The target is UPF0235 protein Lspi_0812, from Legionella.

Target sequence: MPDTINYSISVPKVSYQPWLERFPDYLQLTLRVKPASRVNALFIDNANRLQLTLKAKPQDGKANKMLIVYLAKLLRLTQKQVIITAGLQARDKKVRLLVPGVMQEALVNALYECILIQSP

Starting antibody Fv, numbered sequentially along each chain: VH: QVQLQQSGPRLVRPSQTLSLTCAISGDSITRRGVSWSWIRQSPSRGLEWLGRTKVGSYQRNDYAVSVKSRITVNPDTSRNQFTLQLNSVTPEDTALYYCARVTVRGEELAEVFDYWGQGTLVTVSS VL: QSALTQPASVSGSPGQSITISCTGTSSDIEEIYVDSWYQQHPDKAPKVLLYEDNKRLSGVSSRFSGSKSGNTASLTISGLQAEDQADYHCSSSSSPFDWVFGGGTKLTVL

Predicted complex (target, then binder):
Amino acid sequence: MPDTINYSISVPKVSYQPWLERFPDYLQLTLRVKPASRVNALFIDNANRLQLTLKAKPQDGKANKMLIVYLAKLLRLTQKQVIITAGLQARDKKVRLLVPGVMQEALVNALYECILIQSP
Amino acid sequence: QVQLQQSGPRLVRPSQTLSLTCAISGDSITRRGVSWSWIRQSPSRGLEWLGRTKVGSYQRNDYAVSVKSRITVNPDTSRNQFTLQLNSVTPEDTALYYCARVTVRGEELAEVFDYWGQGTLVTVSS
Amino acid sequence: QSALTQPASVSGSPGQSITISCTGTSSDIEEIYVDSWYQQHPDKAPKVLLYEDNKRLSGVSSRFSGSKSGNTASLTISGLQAEDQADYHCSSSSSPFDWVFGGGTKLTVL
Repeated sequence: MPDTINYSISVPKVSYQPWLERFPDYLQLTLRVKPASRVNALFIDNANRLQLTLKAKPQDGKANKMLIVYLAKLLRLTQKQVIITAGLQARDKKVRLLVPGVMQEALVNALYECILIQSP
Repeated sequence: QVQLQQSGPRLVRPSQTLSLTCAISGDSITRRGVSWSWIRQSPSRGLEWLGRTKVGSYQRNDYAVSVKSRITVNPDTSRNQFTLQLNSVTPEDTALYYCARVTVRGEELAEVFDYWGQGTLVTVSS
Repeated sequence: QSALTQPASVSGSPGQSITISCTGTSSDIEEIYVDSWYQQHPDKAPKVLLYEDNKRLSGVSSRFSGSKSGNTASLTISGLQAEDQADYHCSSSSSPFDWVFGGGTKLTVL
């Protein structure tokens, strides 16, 4: 059985996220990607940009493949639901998450809970 | 001082459910940036991460592929504790079970298990 | 074949330095890097020593140090003491769903 994200806790309304755009049939993320990192992780930098570190080396499509595999697994989507639409050869990438509108708020909340916050 | 205190039965019969509880003192199960895990240890497999719960804006659970069809981790915010349920156990589930806190450290955002429960040896036997 | 390979045992005499290695696997689709080290005394839970190669948790002795070359990490214990006799585990993580540990290295202080 696939894991189900549990929404038993009240979720605060997200006000403004410069890295997130909503469309009727998908969400679009703007990601700053850092390949050749020690860990795969999401975090938000001091300029409120969504950063993605990837273990994959930066060469020919390896980071892009790992991005798709990682985000699909993280958000419990199929890899076909994760599409890099811009920046295939650039550090800043546009990524579409193909989900119907009724599922989008749940997915945004799940994404928010995957973002790492450094302990004091 | 953060302390994790484990409790639960030490003998479970095959096909039954293994249930353990981890009570937290000196910290809150809802603390932001922190998550809570179950880990087991056996001579044949060493240390093995089983699953985690994070109670932030909402609850998120993640499970190891090897057990994800049988495992549930449930936070109980009112009691400041979390439980492990592992269904349909076999003798291969015999192990020393630990709960642990996960914190994020350093500039590369390393996740470390910085506080551990005392361990519960669970034997699965008929 | 563990994704993290450690020697099963090492030994040393008091006052000596010893090194424990841990090597992660690498493939076209998966990279396994050591990101932390744990000490485990008999009948005790593991205790984190190092993260990010050589960063020590508060209260961890400076006798414990780490280094990395490629996919191989090394834990060095200098000025070996009797209380260093324990199992040592390397680990690798990918948040939030992948944690793997090495098989452990038993250190014997002679």

Every structure and outcome described here comes from computational prediction, and none has been measured.

Q: What does VL F97→W, in CDR-L3, do to the starting design?

A: The modelled interaction stays about the same. Tryptophan lies against target Y70, K73 and L74 just as phenylalanine does, so the larger ring finds no new partner. Nearby, the backbone of VL S93 loses its hydrogen bond to target K55. The starting design remains the template, the best design so far and the basis for the next mutant.

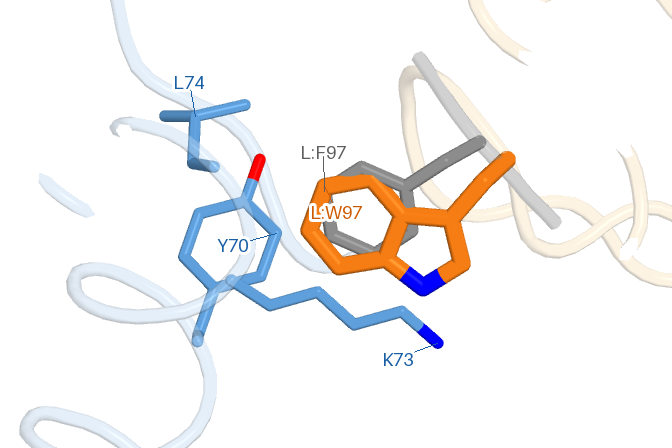
VL F97→W beside target Y70, K73 and L74, with the old side chain gray, the new one orange and target residues blue. Only one of the repeated predictions is pictured each time, with dashes for its possible hydrogen bonds; the text goes by what most predictions agree on, which may be fewer bonds.

Q: How does VH R31→K/E108→D, in CDR-H1 and CDR-H3, compare?

A: It underperforms in silico. In the template, VH R31 only grazes target P120, while VH E108 rests against target R38 and forms a salt bridge with it. Aspartate keeps the charge but is one carbon shorter, which may strain that pairing. The mutant cannot be placed reliably on the target, so this remains a guess.

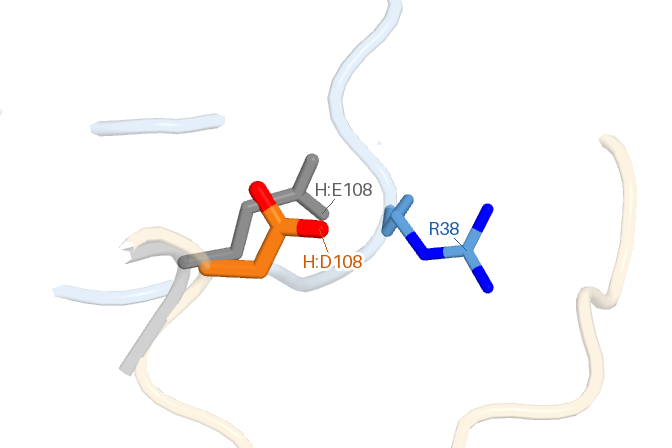
VH E108→D with target R38.

Q: What about pairing swaps in CDR-H3 and CDR-L3, as VH E111→Q/VL F97→W?

A: This mutant is superior by the score and becomes the template. VL W97 keeps the contacts with target Y70, K73 and L74, while the now neutral VH Q111 eases away from target L116. VH Y58 and VL S95 each lose a backbone hydrogen bond, so the contacts do not explain the gain. Since tryptophan alone changes little, the glutamine appears to help, either by itself or in combination with it.

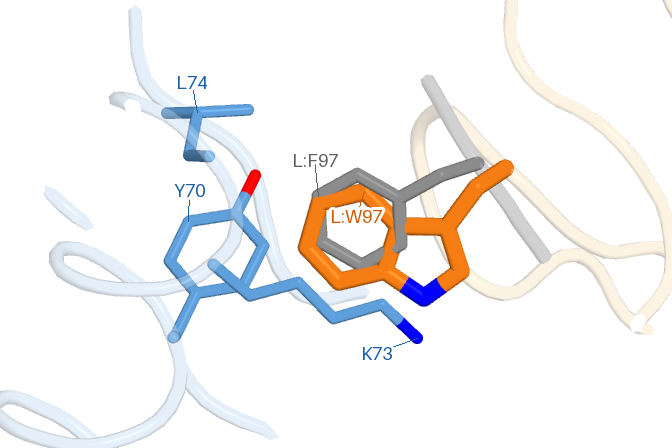
VL F97→W against target Y70, K73 and L74.

Q: What happens with VH R60→N/VL D35→G, in CDR-H2 and CDR-L1?

A: The modelled interaction gets much weaker. VH R60 hydrogen-bonds to the backbone of target L74 and leans on target C114, whereas the shorter asparagine merely brushes target R76. Glycine at VL 35 gives up the aspartate's contact with target R38. Lost reach at both sites is a plausible cause, though their shares cannot be separated.

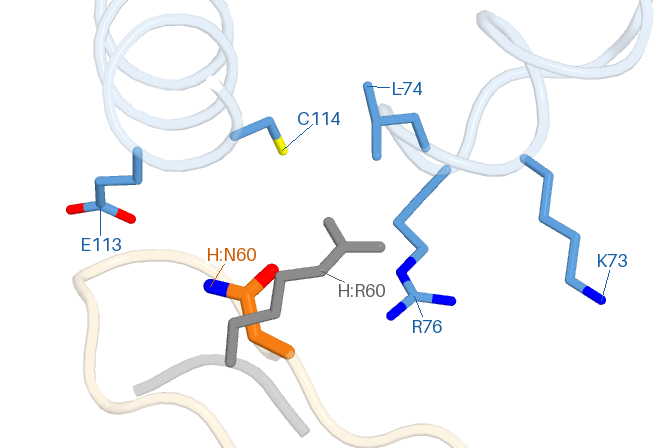
VH R60→N near target K73, L74, R76, E113 and C114.

Q: VH S57→F/VL I29→W puts aromatic rings into CDR-H2 and CDR-L1. How does it fare?

A: It is inferior by the score. VH F57 meets target Y112 and VL W29 meets target K55, but the backbone hydrogen bonds from these positions to target E113 and K57 disappear. The binder shifts, and VH R60 lets go of target L74 and C114. The rings seem to fit only at the expense of existing contacts.

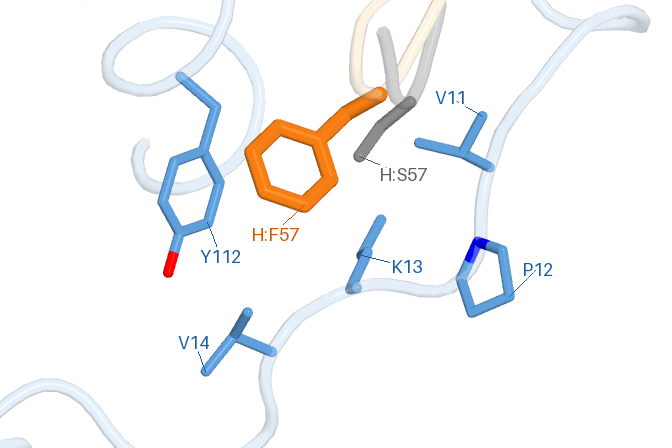
VH S57→F with target V11, P12, K13, V14 and Y112, the old binder overlaid on the new pose.

Q: Where does VH A110→S/VL W97→F, in CDR-H3 and CDR-L3, land?

A: The pair underperforms the template in silico. Neither alanine nor serine at VH 110 holds a stable contact with the target. The restored VL F97 no longer sits steadily on target Y70, K73 and L74, suggesting that tryptophan holds this patch better here, although an indirect effect of the serine is possible.

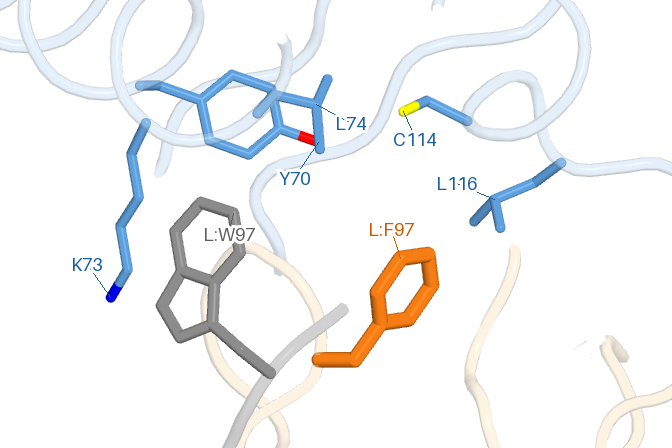
VL W97→F near target Y70, K73, L74, C114 and L116.

Q: What follows from the single CDR-H1 swap VH G33→F?

A: The modelled interaction weakens. Glycine hardly reaches target I117, while phenylalanine contacts target S10 and I117 and adds a backbone hydrogen bond to target S119. However, neighbouring VH R32 loses its own hold on target I117. The ring may displace that neighbour, or the loop may need glycine's flexibility.

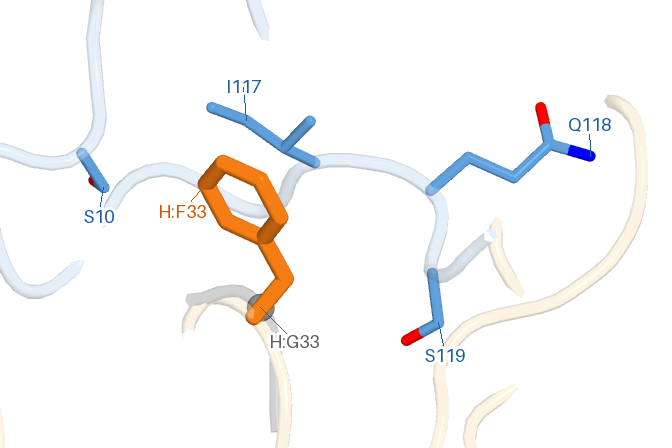
VH G33→F among target S10, I117, Q118 and S119.

Q: How does the design respond to VH V104→F/VL W97→F, in CDR-H3 and CDR-L3?

A: By the score it is far inferior, and no reliable pose emerges. In the template, VH V104 nestles against target L116 and Q118 while its backbone pairs with that of target S119. A bulky ring could disrupt such a close fit. The mutant also shrinks the VL ring covering target Y70, K73 and L74, so both swaps may contribute.

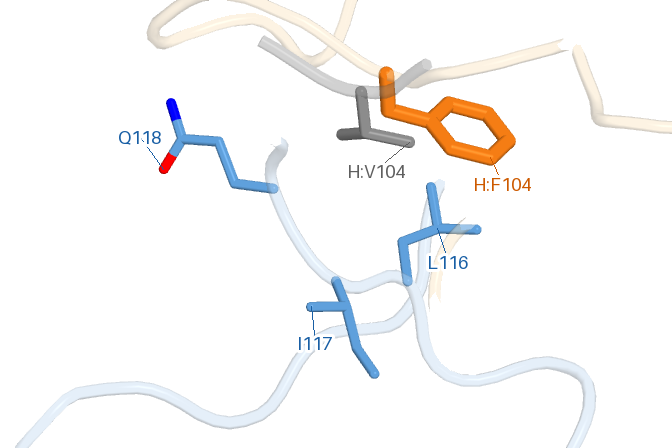
VH V104→F beside target L116, I117 and Q118.

Q: VH L109→E/VL Y33→E adds negative charge to CDR-H3 and CDR-L1. What is the result?

A: The mutant underperforms badly in silico, and its placement is uncertain. VH L109 normally touches target F43, L116 and Q118, a largely hydrophobic patch where burying a charge should be costly. VL Y33 lies against target R38. Glutamate could in principle pair with that arginine, but it lacks the ring's flat surface.

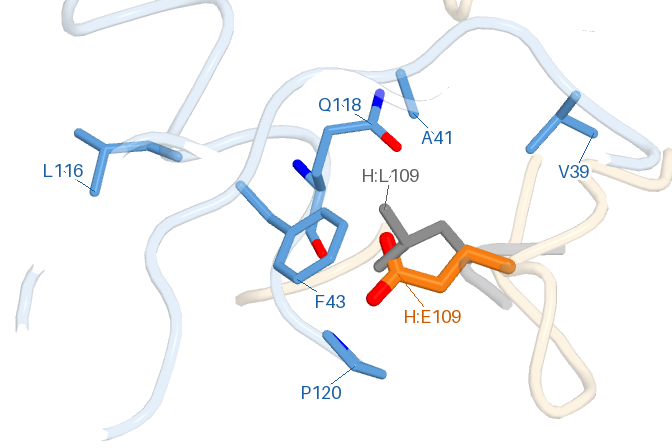
VH L109→E with target V39, A41, F43, L116, Q118 and P120.

Q: What comes of VH K54→R/VL D35→I, in CDR-H2 and CDR-L1?

A: A weaker modelled interaction. VH K54 makes a salt bridge with target E113 and a hydrogen bond to its backbone, but arginine bonds instead to the backbone of target Y112 and I115. VL I35 drops the contact with target R38. The pose also shifts, separating VH R60 from target L74 and C114. Keeping a charge does not guarantee keeping its partner.

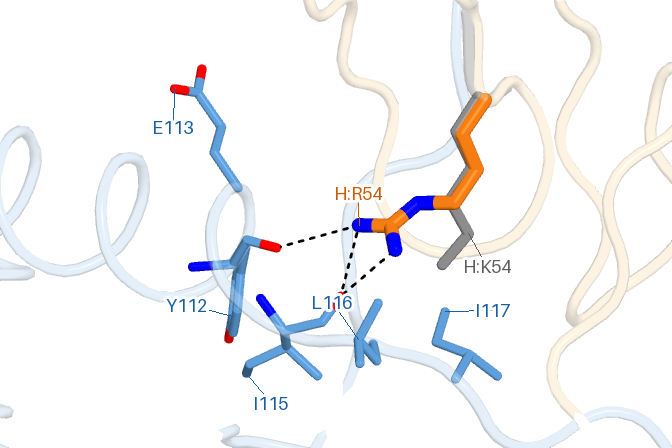
VH K54→R with target Y112, E113, I115, L116 and I117, the old binder overlaid on the new pose.

Q: And VH S57→M/VL P96→E, in CDR-H2 and CDR-L3?

A: It outperforms the template in silico, and both swaps carry forward. VH M57 retains the backbone hydrogen bond to target E113 and adds packing against target N109 and E113. Its flexible chain may suit this helix better than the rigid phenylalanine tried earlier. VL E96 keeps proline's contact with target L74 and gains a hydrogen bond to target Y70. Either swap, or both, could account for the gain.

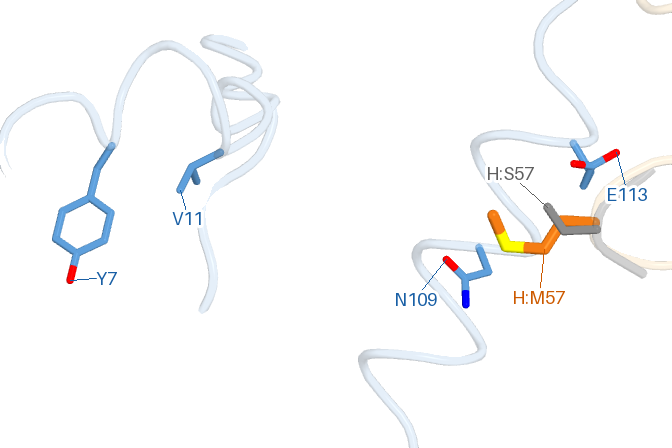
VH S57→M near target Y7, V11, N109 and E113.

Q: VL Y33→E/W97→Q makes two aromatic positions in CDR-L1 and CDR-L3 more polar. How does it do?

A: The modelled interaction becomes far weaker. VL E33 leaves target R38 despite their opposite charges and only skims target S37, K55 and K57. Of tryptophan's contacts with target Y70, K73 and L74, VL Q97 retains just a trace of the last. Broad ring surfaces seem to matter at one or both sites.

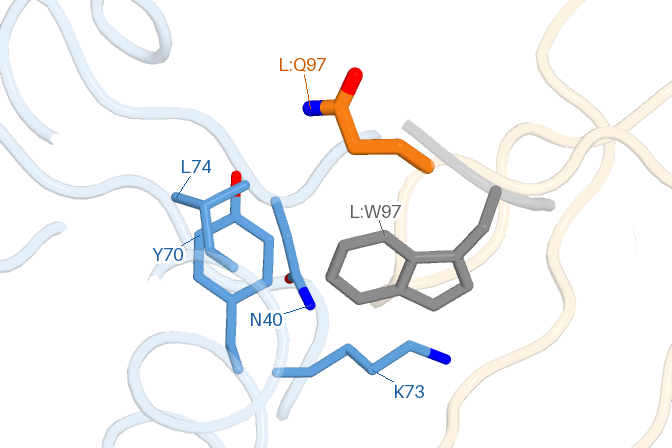
VL W97→Q with target N40, Y70, K73 and L74.

Q: What does VH A110→S/VL W97→F do on the current template?

A: Again it is inferior by the score. VH 110 still has no steady partner, but this time VL F97 stays on target Y70, K73 and L74. The losses lie elsewhere, as VH Y58 leaves target A110 and VH R105 leaves target S119. Contacts at the swapped positions do not explain the result.

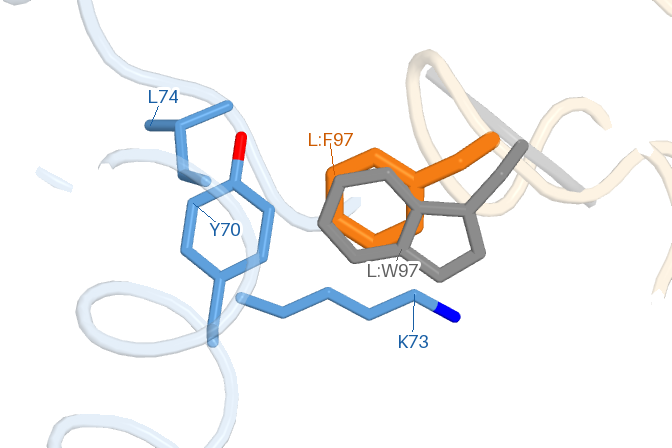
VL W97→F beside target Y70, K73 and L74.

Q: What is the effect of VL S94→Q alone, in CDR-L3?

A: The modelled interaction gets much stronger, making this the new template. Like serine, glutamine pairs its backbone with that of target N40, and both touches and hydrogen-bonds to target K55. The new contacts are in the other chain: VH R60 bonds to the backbone of target K73 and rests on target R76, while VH L109 reaches target A41. The longer side chain may let the whole Fv settle more favorably while keeping its local partners.

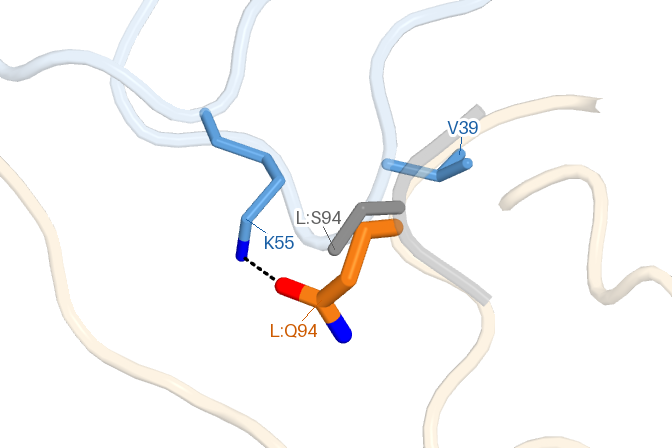
VL S94→Q with target V39 and K55.

Q: How does VL S27→W, in CDR-L1, turn out?

A: It underperforms by a wide margin in silico. The backbone of VL S27 hydrogen-bonds to target K57, whereas tryptophan finds no lasting contact. VL I29 also loses its backbone pairing with target K57, and VH L109 leaves target A41. The large ring probably disturbs a loop that grips through its main chain.

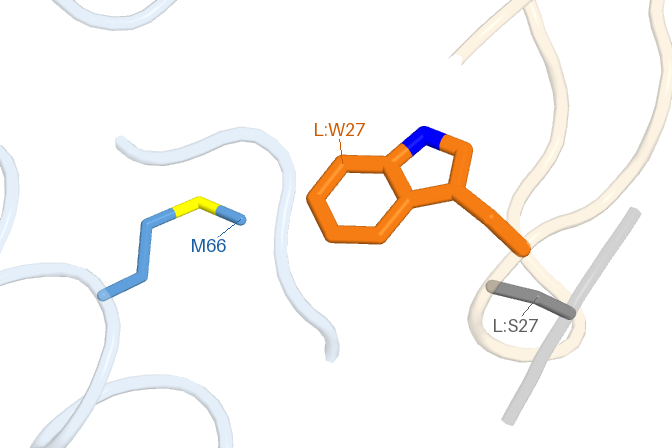
VL S27→W near target M66, the old binder overlaid on the new pose.

Q: What if side chains in CDR-H2 and CDR-L3 get smaller, with VH M57→S/VL W97→G?

A: The mutant is far inferior by the score. VH S57 keeps the backbone hydrogen bond to target E113 but lacks methionine's packing on target N109 and E113. VL G97 has no side chain to cover target Y70, K73 and L74. Removing contact surface from both helices likely explains the drop.

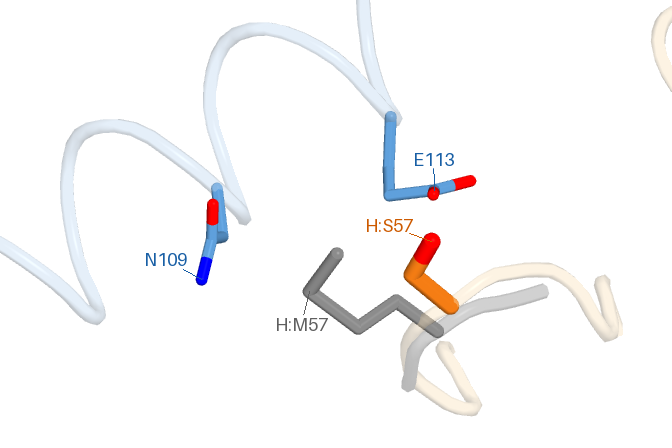
VH M57→S beside target N109 and E113.

Q: How do two CDR-L3 swaps, VL Q94→D/W97→F, play out?

A: The modelled interaction weakens sharply. VL D94 hydrogen-bonds to target N40 but loses the backbone pairing there, along with its contacts to target K55. VH R60 also gives up its bond to target K73 and its packing on target R76. VL F97 still covers target Y70, K73 and L74, so the contacts point toward the shorter aspartate, though this pair cannot isolate it.

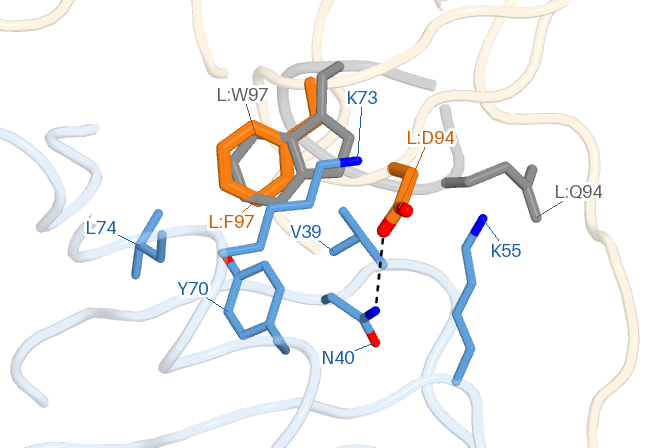
VL Q94→D/W97→F with target V39, N40, K55, Y70, K73 and L74.

The best design overall carries VH S57→M/E111→Q and VL S94→Q/P96→E/F97→W, and it far outperforms the starting design in silico.

Its sequence: VH: QVQLQQSGPRLVRPSQTLSLTCAISGDSITRRGVSWSWIRQSPSRGLEWLGRTKVGMYQRNDYAVSVKSRITVNPDTSRNQFTLQLNSVTPEDTALYYCARVTVRGEELAQVFDYWGQGTLVTVSS VL: QSALTQPASVSGSPGQSITISCTGTSSDIEEIYVDSWYQQHPDKAPKVLLYEDNKRLSGVSSRFSGSKSGNTASLTISGLQAEDQADYHCSSSQSEWDWVFGGGTKLTVL

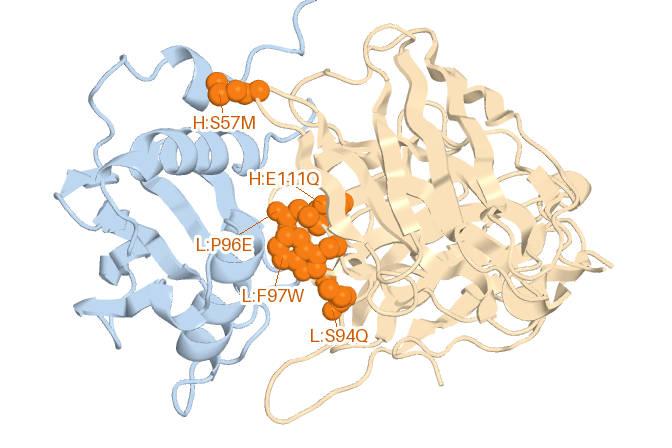
The whole final complex, with the target pale blue, the binder pale orange and side chains that differ from the start as orange spheres.

Against this target, the predictions favor a CDR-L3 that combines hydrogen bonding with a broad ring. Glutamine at VL 94, facing target N40 and K55, has the clearest support. Tryptophan at VL 97 covers target Y70, K73 and L74, and glutamate at VL 96 bonds to target Y70. These two, like flexible methionine at VH 57 and neutral glutamine at VH 111, show gains only as members of pairs.

The predictions also favor keeping aliphatic VH V104 and L109 against the patch around target F43, L116 and Q118, and long, basic VH K54 and R60 within reach of the backbone at target E113 and L74. Target R38 is met by the ring of VL Y33 and the acids VH E108 and VL D53. This advice rests on modelled contacts and double swaps, so each residue's share is uncertain.

The changes to avoid are large rings at VH 33 and VL 27, and probably at VH 57, VH 104 and VL 29, where the backbone makes hydrogen bonds. Mutants that shorten contacting side chains, or put acids at VH 109, VL 33 or VL 94, are also disfavored. Although the target presents several lysines and arginines, the predictions favor shape, reach and intact backbone bonds over simply adding the opposite charge.